Engineer: The target is a sulfur carrier protein from Reichenbachiella: MKVKLNDREIQIHTENNQLIELMKTNQLYHESGIAVAINEEILPRTIWEQYQVQDNDNILIITATQGG

The starting minibinder is: SEEEKKRLVERFERRMKELLEEVVKEEGAKLTPEVKEIMERITKVMVKLYKHVVEEEPPELLAGWEKQMLKTGAQLLITRLKQQ

All structures and binding effects here are computed, not measured.

What does mutating the binder's leucine 76 to isoleucine do?

Analyst: Predicted binding is essentially unchanged. Leu76, in helix 3, rests against the target's Asp7 and Leu60, while isoleucine reaches only Asp7. That Leu60 contact seems dispensable, and the starting design remains the parent.

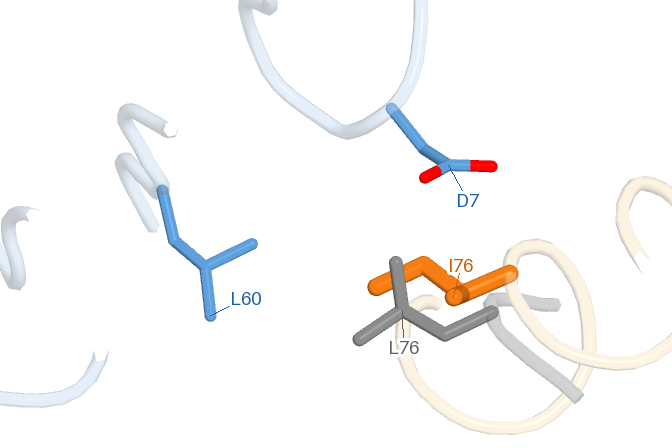
Leucine 76 to isoleucine near the target's Asp7 and Leu60, with the old side chain gray, the new one orange and target residues blue. Throughout, dashed lines are the polar contacts of just the one model drawn; only those that persist from model to model count as bonds in the text.

Engineer: And arginine 41 to serine, in helix 2?

Analyst: The mutant scores level with the parent. A salt bridge to the target's Glu40 becomes a hydrogen bond, so a positive charge appears unnecessary here.

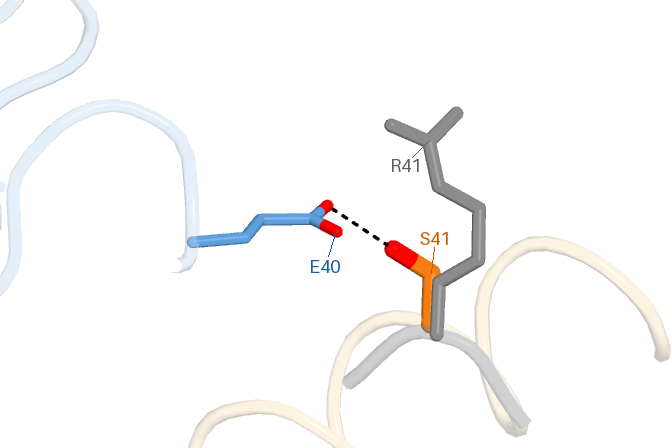
Arginine 41 to serine, beside the target's Glu40.

Engineer: What about glutamate 57 to leucine with glutamine 68 to glutamate?

Analyst: That is a poorer predicted binder. The binder's loop residue 57 loses its faint contact with the target's Gly33. In helix 3, Gln68 lies against the target's Ala64 and Gln66, whereas glutamate only grazes Ile62 and Thr63. Either mutation could be responsible.

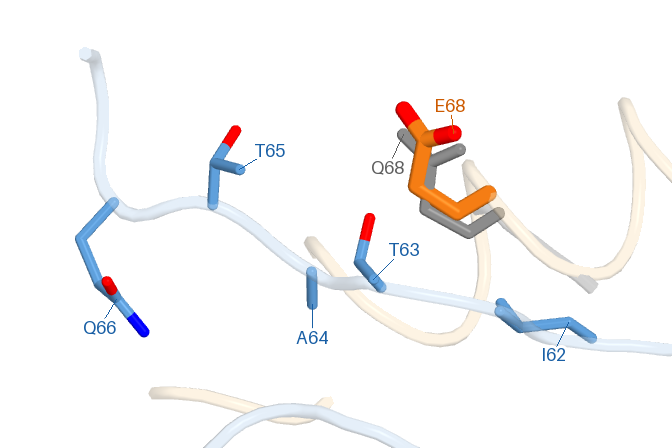
Glutamine 68 to glutamate, with the target's Ile62 through Gln66.

Engineer: Valine 45 to proline?

Analyst: Computed binding goes down sharply. Val45 sits against the target's Glu40, but the mutant cannot be placed reliably on the target. Proline lacks the backbone hydrogen a helix needs, so it probably distorts helix 2.

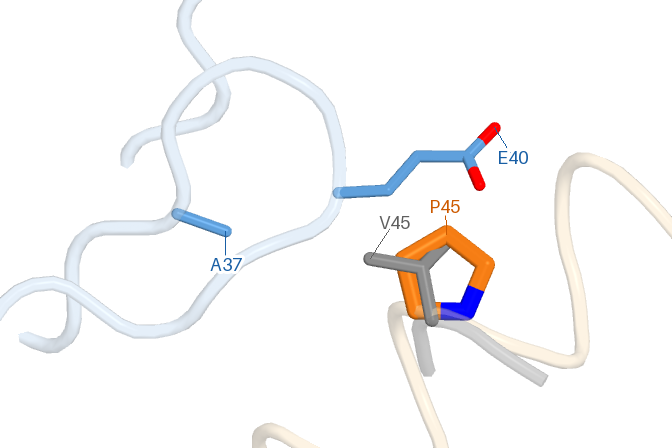
Valine 45 to proline, near the target's Ala37 and Glu40.

Engineer: Suppose we change valine 45 to isoleucine and arginine 41 to aspartate.

Analyst: Predicted binding holds steady. Aspartate gives up the salt bridge to the target's Glu40, while the larger isoleucine touches both Glu40 and Ala37. The effects may cancel, or both may be small.

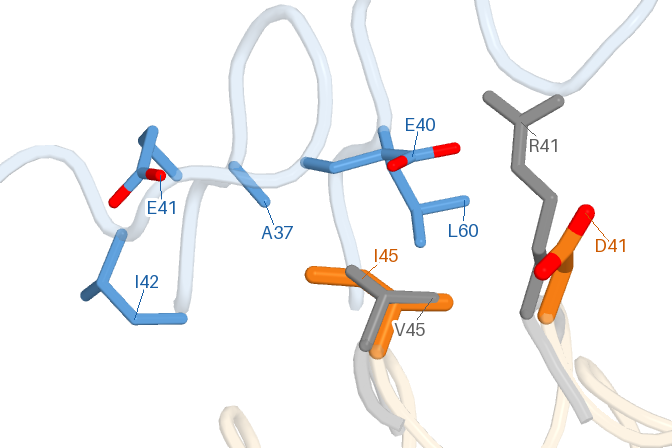
Valine 45 to isoleucine and arginine 41 to aspartate, near the target's Ala37 and Glu40.

Engineer: How does glutamate 57 to glutamine fare with threonine 72 to asparagine?

Analyst: It brings a large predicted loss. Gln57 drops the light contact with the target's Gly33. Asn72, in helix 3, still meets the target's Ile62, though it lacks threonine's methyl group for that hydrophobic neighbour. The two effects cannot be separated.

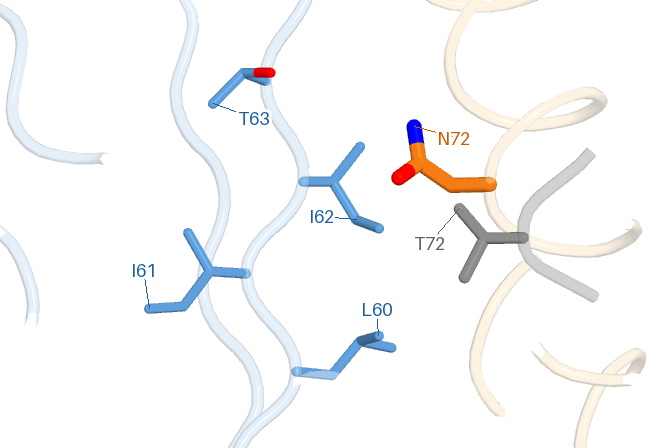
Threonine 72 to asparagine, with the target's Leu60 through Thr63.

Engineer: And glutamate 57 to isoleucine alone?

Analyst: This mutant scores far below the parent. The brush with the target's Gly33 disappears, as does the hydrogen bond from the binder's Lys48 to the target's Glu40 backbone. Those contacts hardly explain so large a drop; glutamate may help shape the binder's loop.

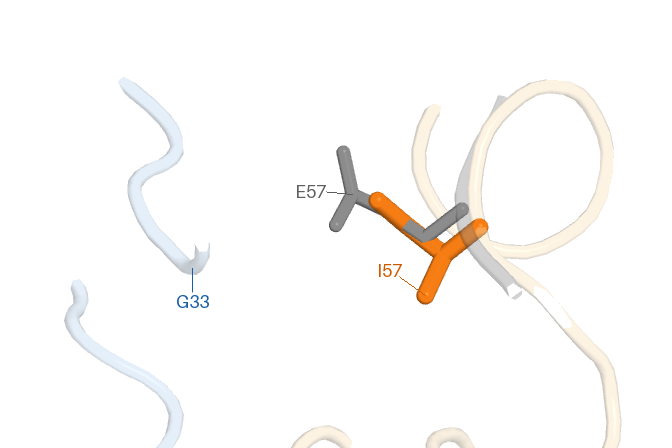
Glutamate 57 to isoleucine, near the target's Gly33.

Engineer: What happens with glycine 64 to proline and methionine 69 to arginine?

Analyst: Computed binding falls steeply, and no trustworthy complex emerges. In the parent, Gly64 skims the target's Ala64 and Met69 covers its Ile62. Proline could disturb helix 3, and arginine could put a charge against a hydrophobic surface.

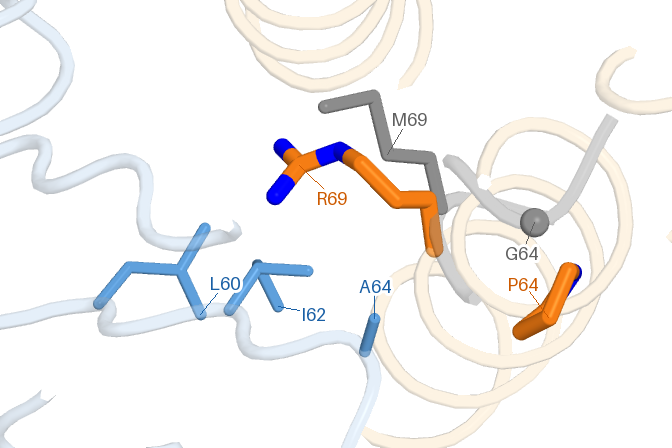
Glycine 64 to proline and methionine 69 to arginine, with the target's Leu60, Ile62 and Ala64.

Engineer: Lysine 48 to histidine, together with threonine 79 to aspartate?

Analyst: A much poorer predicted binder, with an uncertain position on the target. Lys48, in helix 2, bonds to the target's Glu40 backbone, pairs with Glu41 and leans on Ile42. Thr79, in helix 3, hydrogen-bonds to the target's Asp7, which might repel an aspartate. Neither mutation can be singled out.

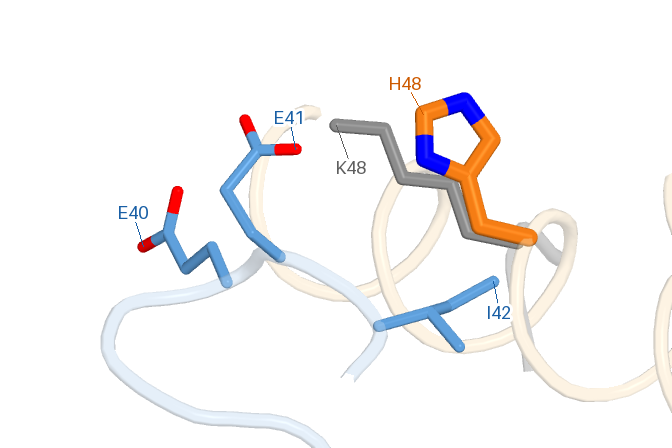
Lysine 48 to histidine, beside the target's Glu40, Glu41 and Ile42.

Engineer: What about tryptophan 65 to phenylalanine, in helix 3?

Analyst: That is a predicted gain, and this mutant becomes the parent. Both rings contact the target's Gly33, Ile34, Ala35, Ile62, Thr63 and Ala64, so the smaller one perhaps fits that patch more comfortably. The binder's Leu61 now reaches the target's Ala64, while its Gln68 shifts to the target's Thr63, Thr65 and Gln66.

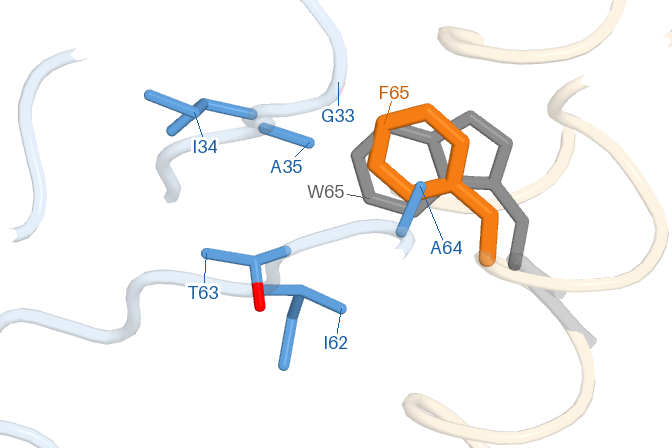
Tryptophan 65 to phenylalanine, among the target's Gly33 to Ala35 and Ile62 to Ala64.

Engineer: Then phenylalanine 65 to methionine with glutamine 68 to leucine?

Analyst: Predicted binding drops a long way. Methionine loses the ring's contacts with the target's Ala35, Ile62 and Thr63, and leucine trades glutamine's polar neighbours for the target's Ala64 alone. A flexible chain may cover this patch less well than a ring, but leucine could share the blame.

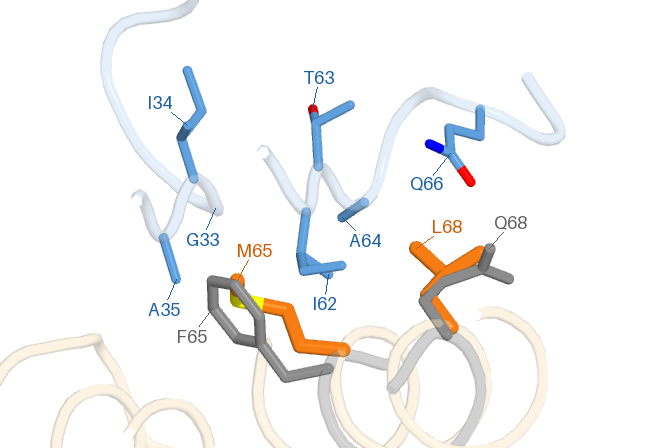
Phenylalanine 65 to methionine and glutamine 68 to leucine, with the target's Gly33 to Ala35, Ile62 to Ala64 and Gln66.

Engineer: And glutamate 57 to serine with glutamine 68 to leucine?

Analyst: The result is a heavy predicted loss, with no dependable binding arrangement. The parent's Glu57 lightly meets the target's Ser32, Gly33 and Ile34, and serine is much shorter. Leucine cannot hydrogen-bond through its side chain as Gln68 can. Either could matter.

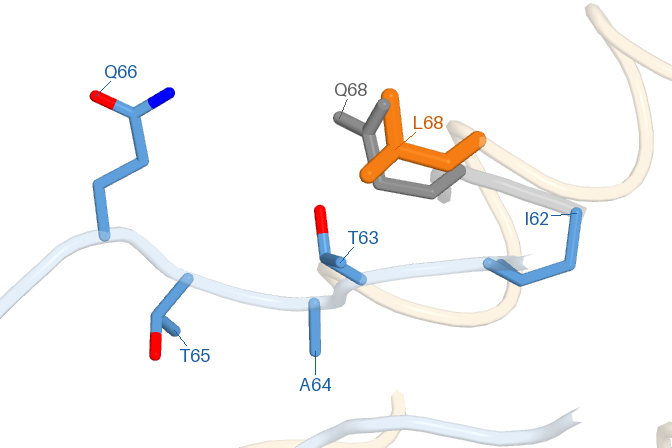
Glutamine 68 to leucine, with the target's Ile62 through Gln66.

Engineer: Arginine 7 to alanine?

Analyst: Computed binding hardly moves. This helix 1 position makes no lasting contact with the target in either form.

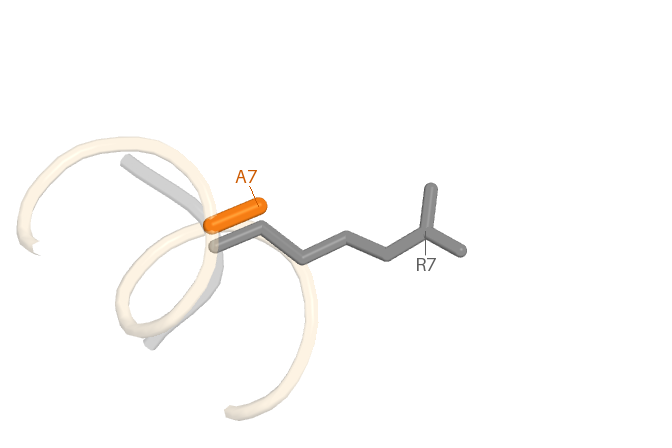
Arginine 7 to alanine, with no target residue close enough to draw.

Engineer: How about arginine 41 to lysine plus threonine 79 to leucine?

Analyst: The pair scores below the parent. The salt bridge to the target's Glu40 fades to a glancing contact, and leucine, like this parent's threonine, only skims the target's Asp7. Since serine is tolerated at 41, losing the hydroxyl at 79 may matter more, though that is not isolated.

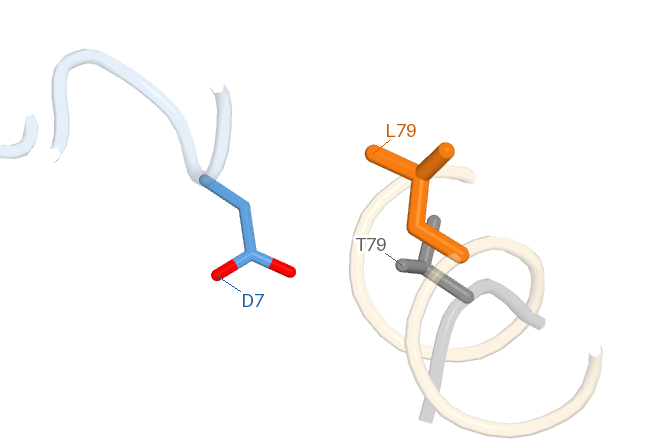
Threonine 79 to leucine, beside the target's Asp7.

Engineer: What does valine 53 to tryptophan do?

Analyst: It makes a far poorer predicted binder. Val53, in helix 2, just reaches the target's Ala35. Tryptophan extends to the target's Gly33 and Ile34, and the binder's Phe65 loses both, suggesting that the bulky newcomer crowds it out.

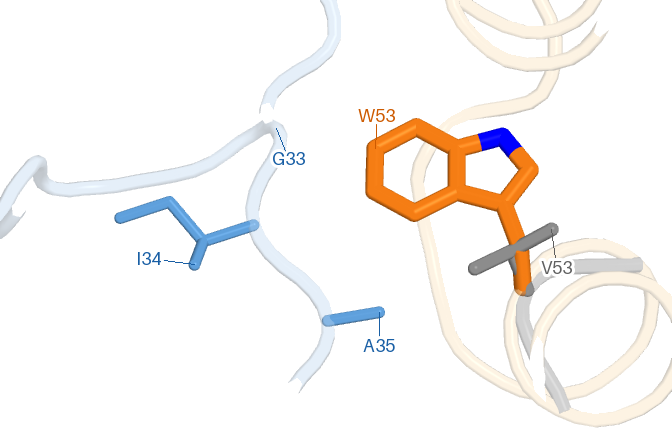
Valine 53 to tryptophan, with the target's Gly33, Ile34 and Ala35.

Engineer: And lysine 48 to leucine?

Analyst: There is no real predicted change, so the parent stays. Leucine gives up the hydrogen bond to the target's Glu40 and the salt bridge to Glu41 but still lies against Ile42. Hydrophobic contact seems sufficient here.

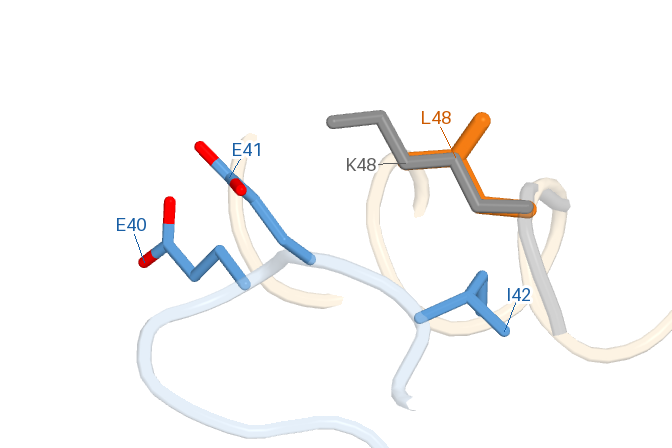
Lysine 48 to leucine, beside the target's Glu40, Glu41 and Ile42.

Engineer: What about arginine 41 to phenylalanine with lysine 48 to glutamine?

Analyst: Computed binding goes down a great deal. Phe41 rests against the target's Glu40, and Gln48 keeps only its Ile42. Each salt bridge is dispensable separately, so the cost may come from losing both, or from these particular replacements.

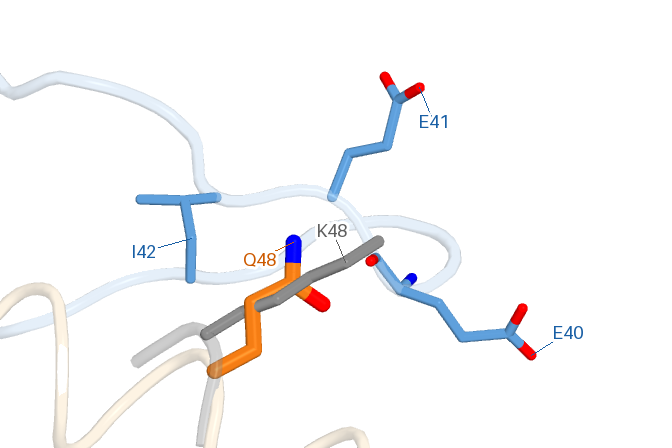
Lysine 48 to glutamine, beside the target's Glu40, Glu41 and Ile42.

Engineer: Glutamate 56 to threonine with glutamine 68 to asparagine?

Analyst: This is a better predicted binder, and both mutations pass into the parent. Where Gln68 simply lies against the target's Thr63, Thr65 and Gln66, the shorter asparagine hydrogen-bonds to the backbone of Thr63 and Thr65. That is a plausible cause, but the binder's position 56 could contribute despite staying clear of the target.

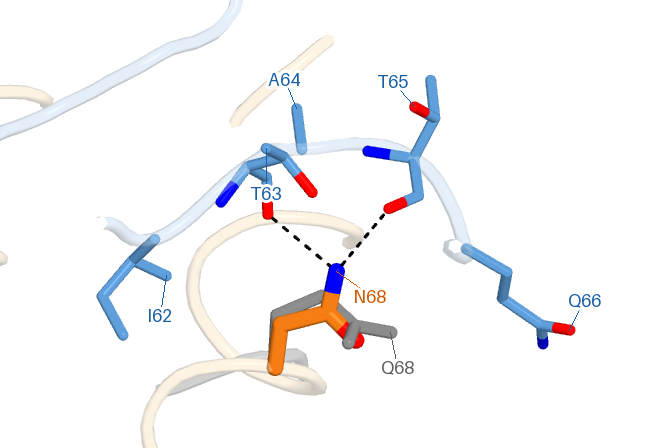
Glutamine 68 to asparagine, with the target's Ile62 through Gln66.

Engineer: And glutamate 2 to lysine with glycine 64 to glutamine?

Analyst: The mutant scores about even with the parent and is not carried forward. Position 2, in helix 1, remains away from the target. Gln64 contacts the target's Ala64 and Thr65, where glycine only grazes Thr63 and Ala64, yet the fuller contact brings no evident benefit.

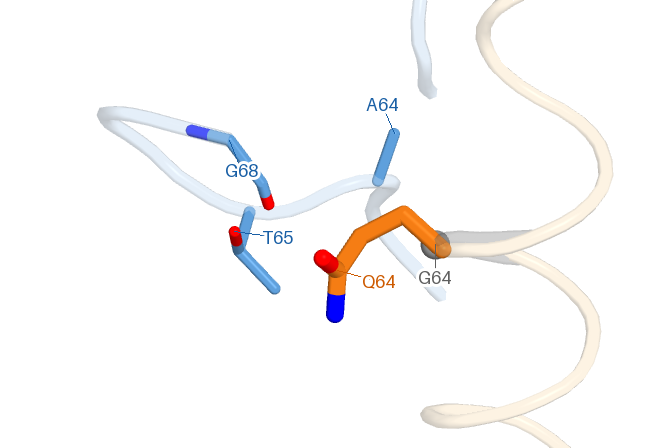
Glycine 64 to glutamine, near the target's Ala64, Thr65 and Gly68.

Engineer: Which design is best overall?

Analyst: The one carrying tryptophan 65 to phenylalanine, glutamate 56 to threonine and glutamine 68 to asparagine. It is a far better predicted binder than the start, with a confidently modelled interface: SEEEKKRLVERFERRMKELLEEVVKEEGAKLTPEVKEIMERITKVMVKLYKHVVETEPPELLAGFEKNMLKTGAQLLITRLKQQ

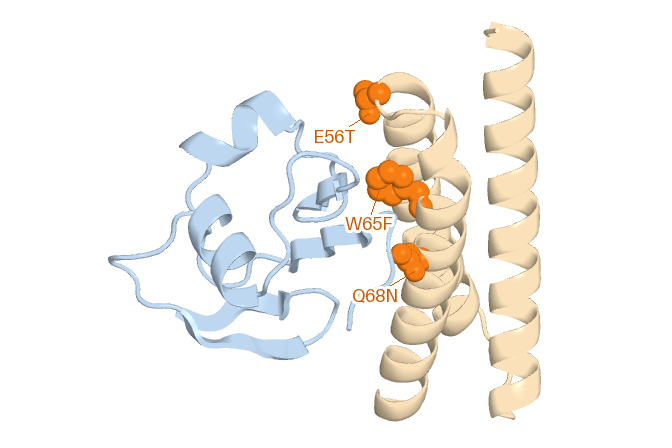
The final complex, with the target pale blue, the binder pale orange and the changed side chains as orange spheres.

Engineer: So what does this target want from a binder?

Analyst: The predictions favor a hydrophobic centre on helices 2 and 3, edged by polar contacts. At binder position 65, phenylalanine is preferred to tryptophan over the target's Gly33, Ile34 and Ile62 to Ala64. The binder's Leu49 covers the target's Ala35 to Ala37 and Ile42, while Met69 and Thr72 cover its Ile62, though none of those three is varied alone.

Around that centre, they favor asparagine at binder position 68, bonding to the target's backbone, and glutamate at 57, which in the final design hydrogen-bonds to the target's Gly33 backbone. The binder's Thr79 offers a hydroxyl to the target's Asp7. Binder position 41 accepts serine, 48 accepts leucine and 76 accepts isoleucine, but keeping at least one salt bridge to the target's Glu40 or Glu41 looks prudent.

They disfavor proline in the contacting helices, a bulky residue at binder position 53 that crowds Phe65, and replacing the binder's Glu57.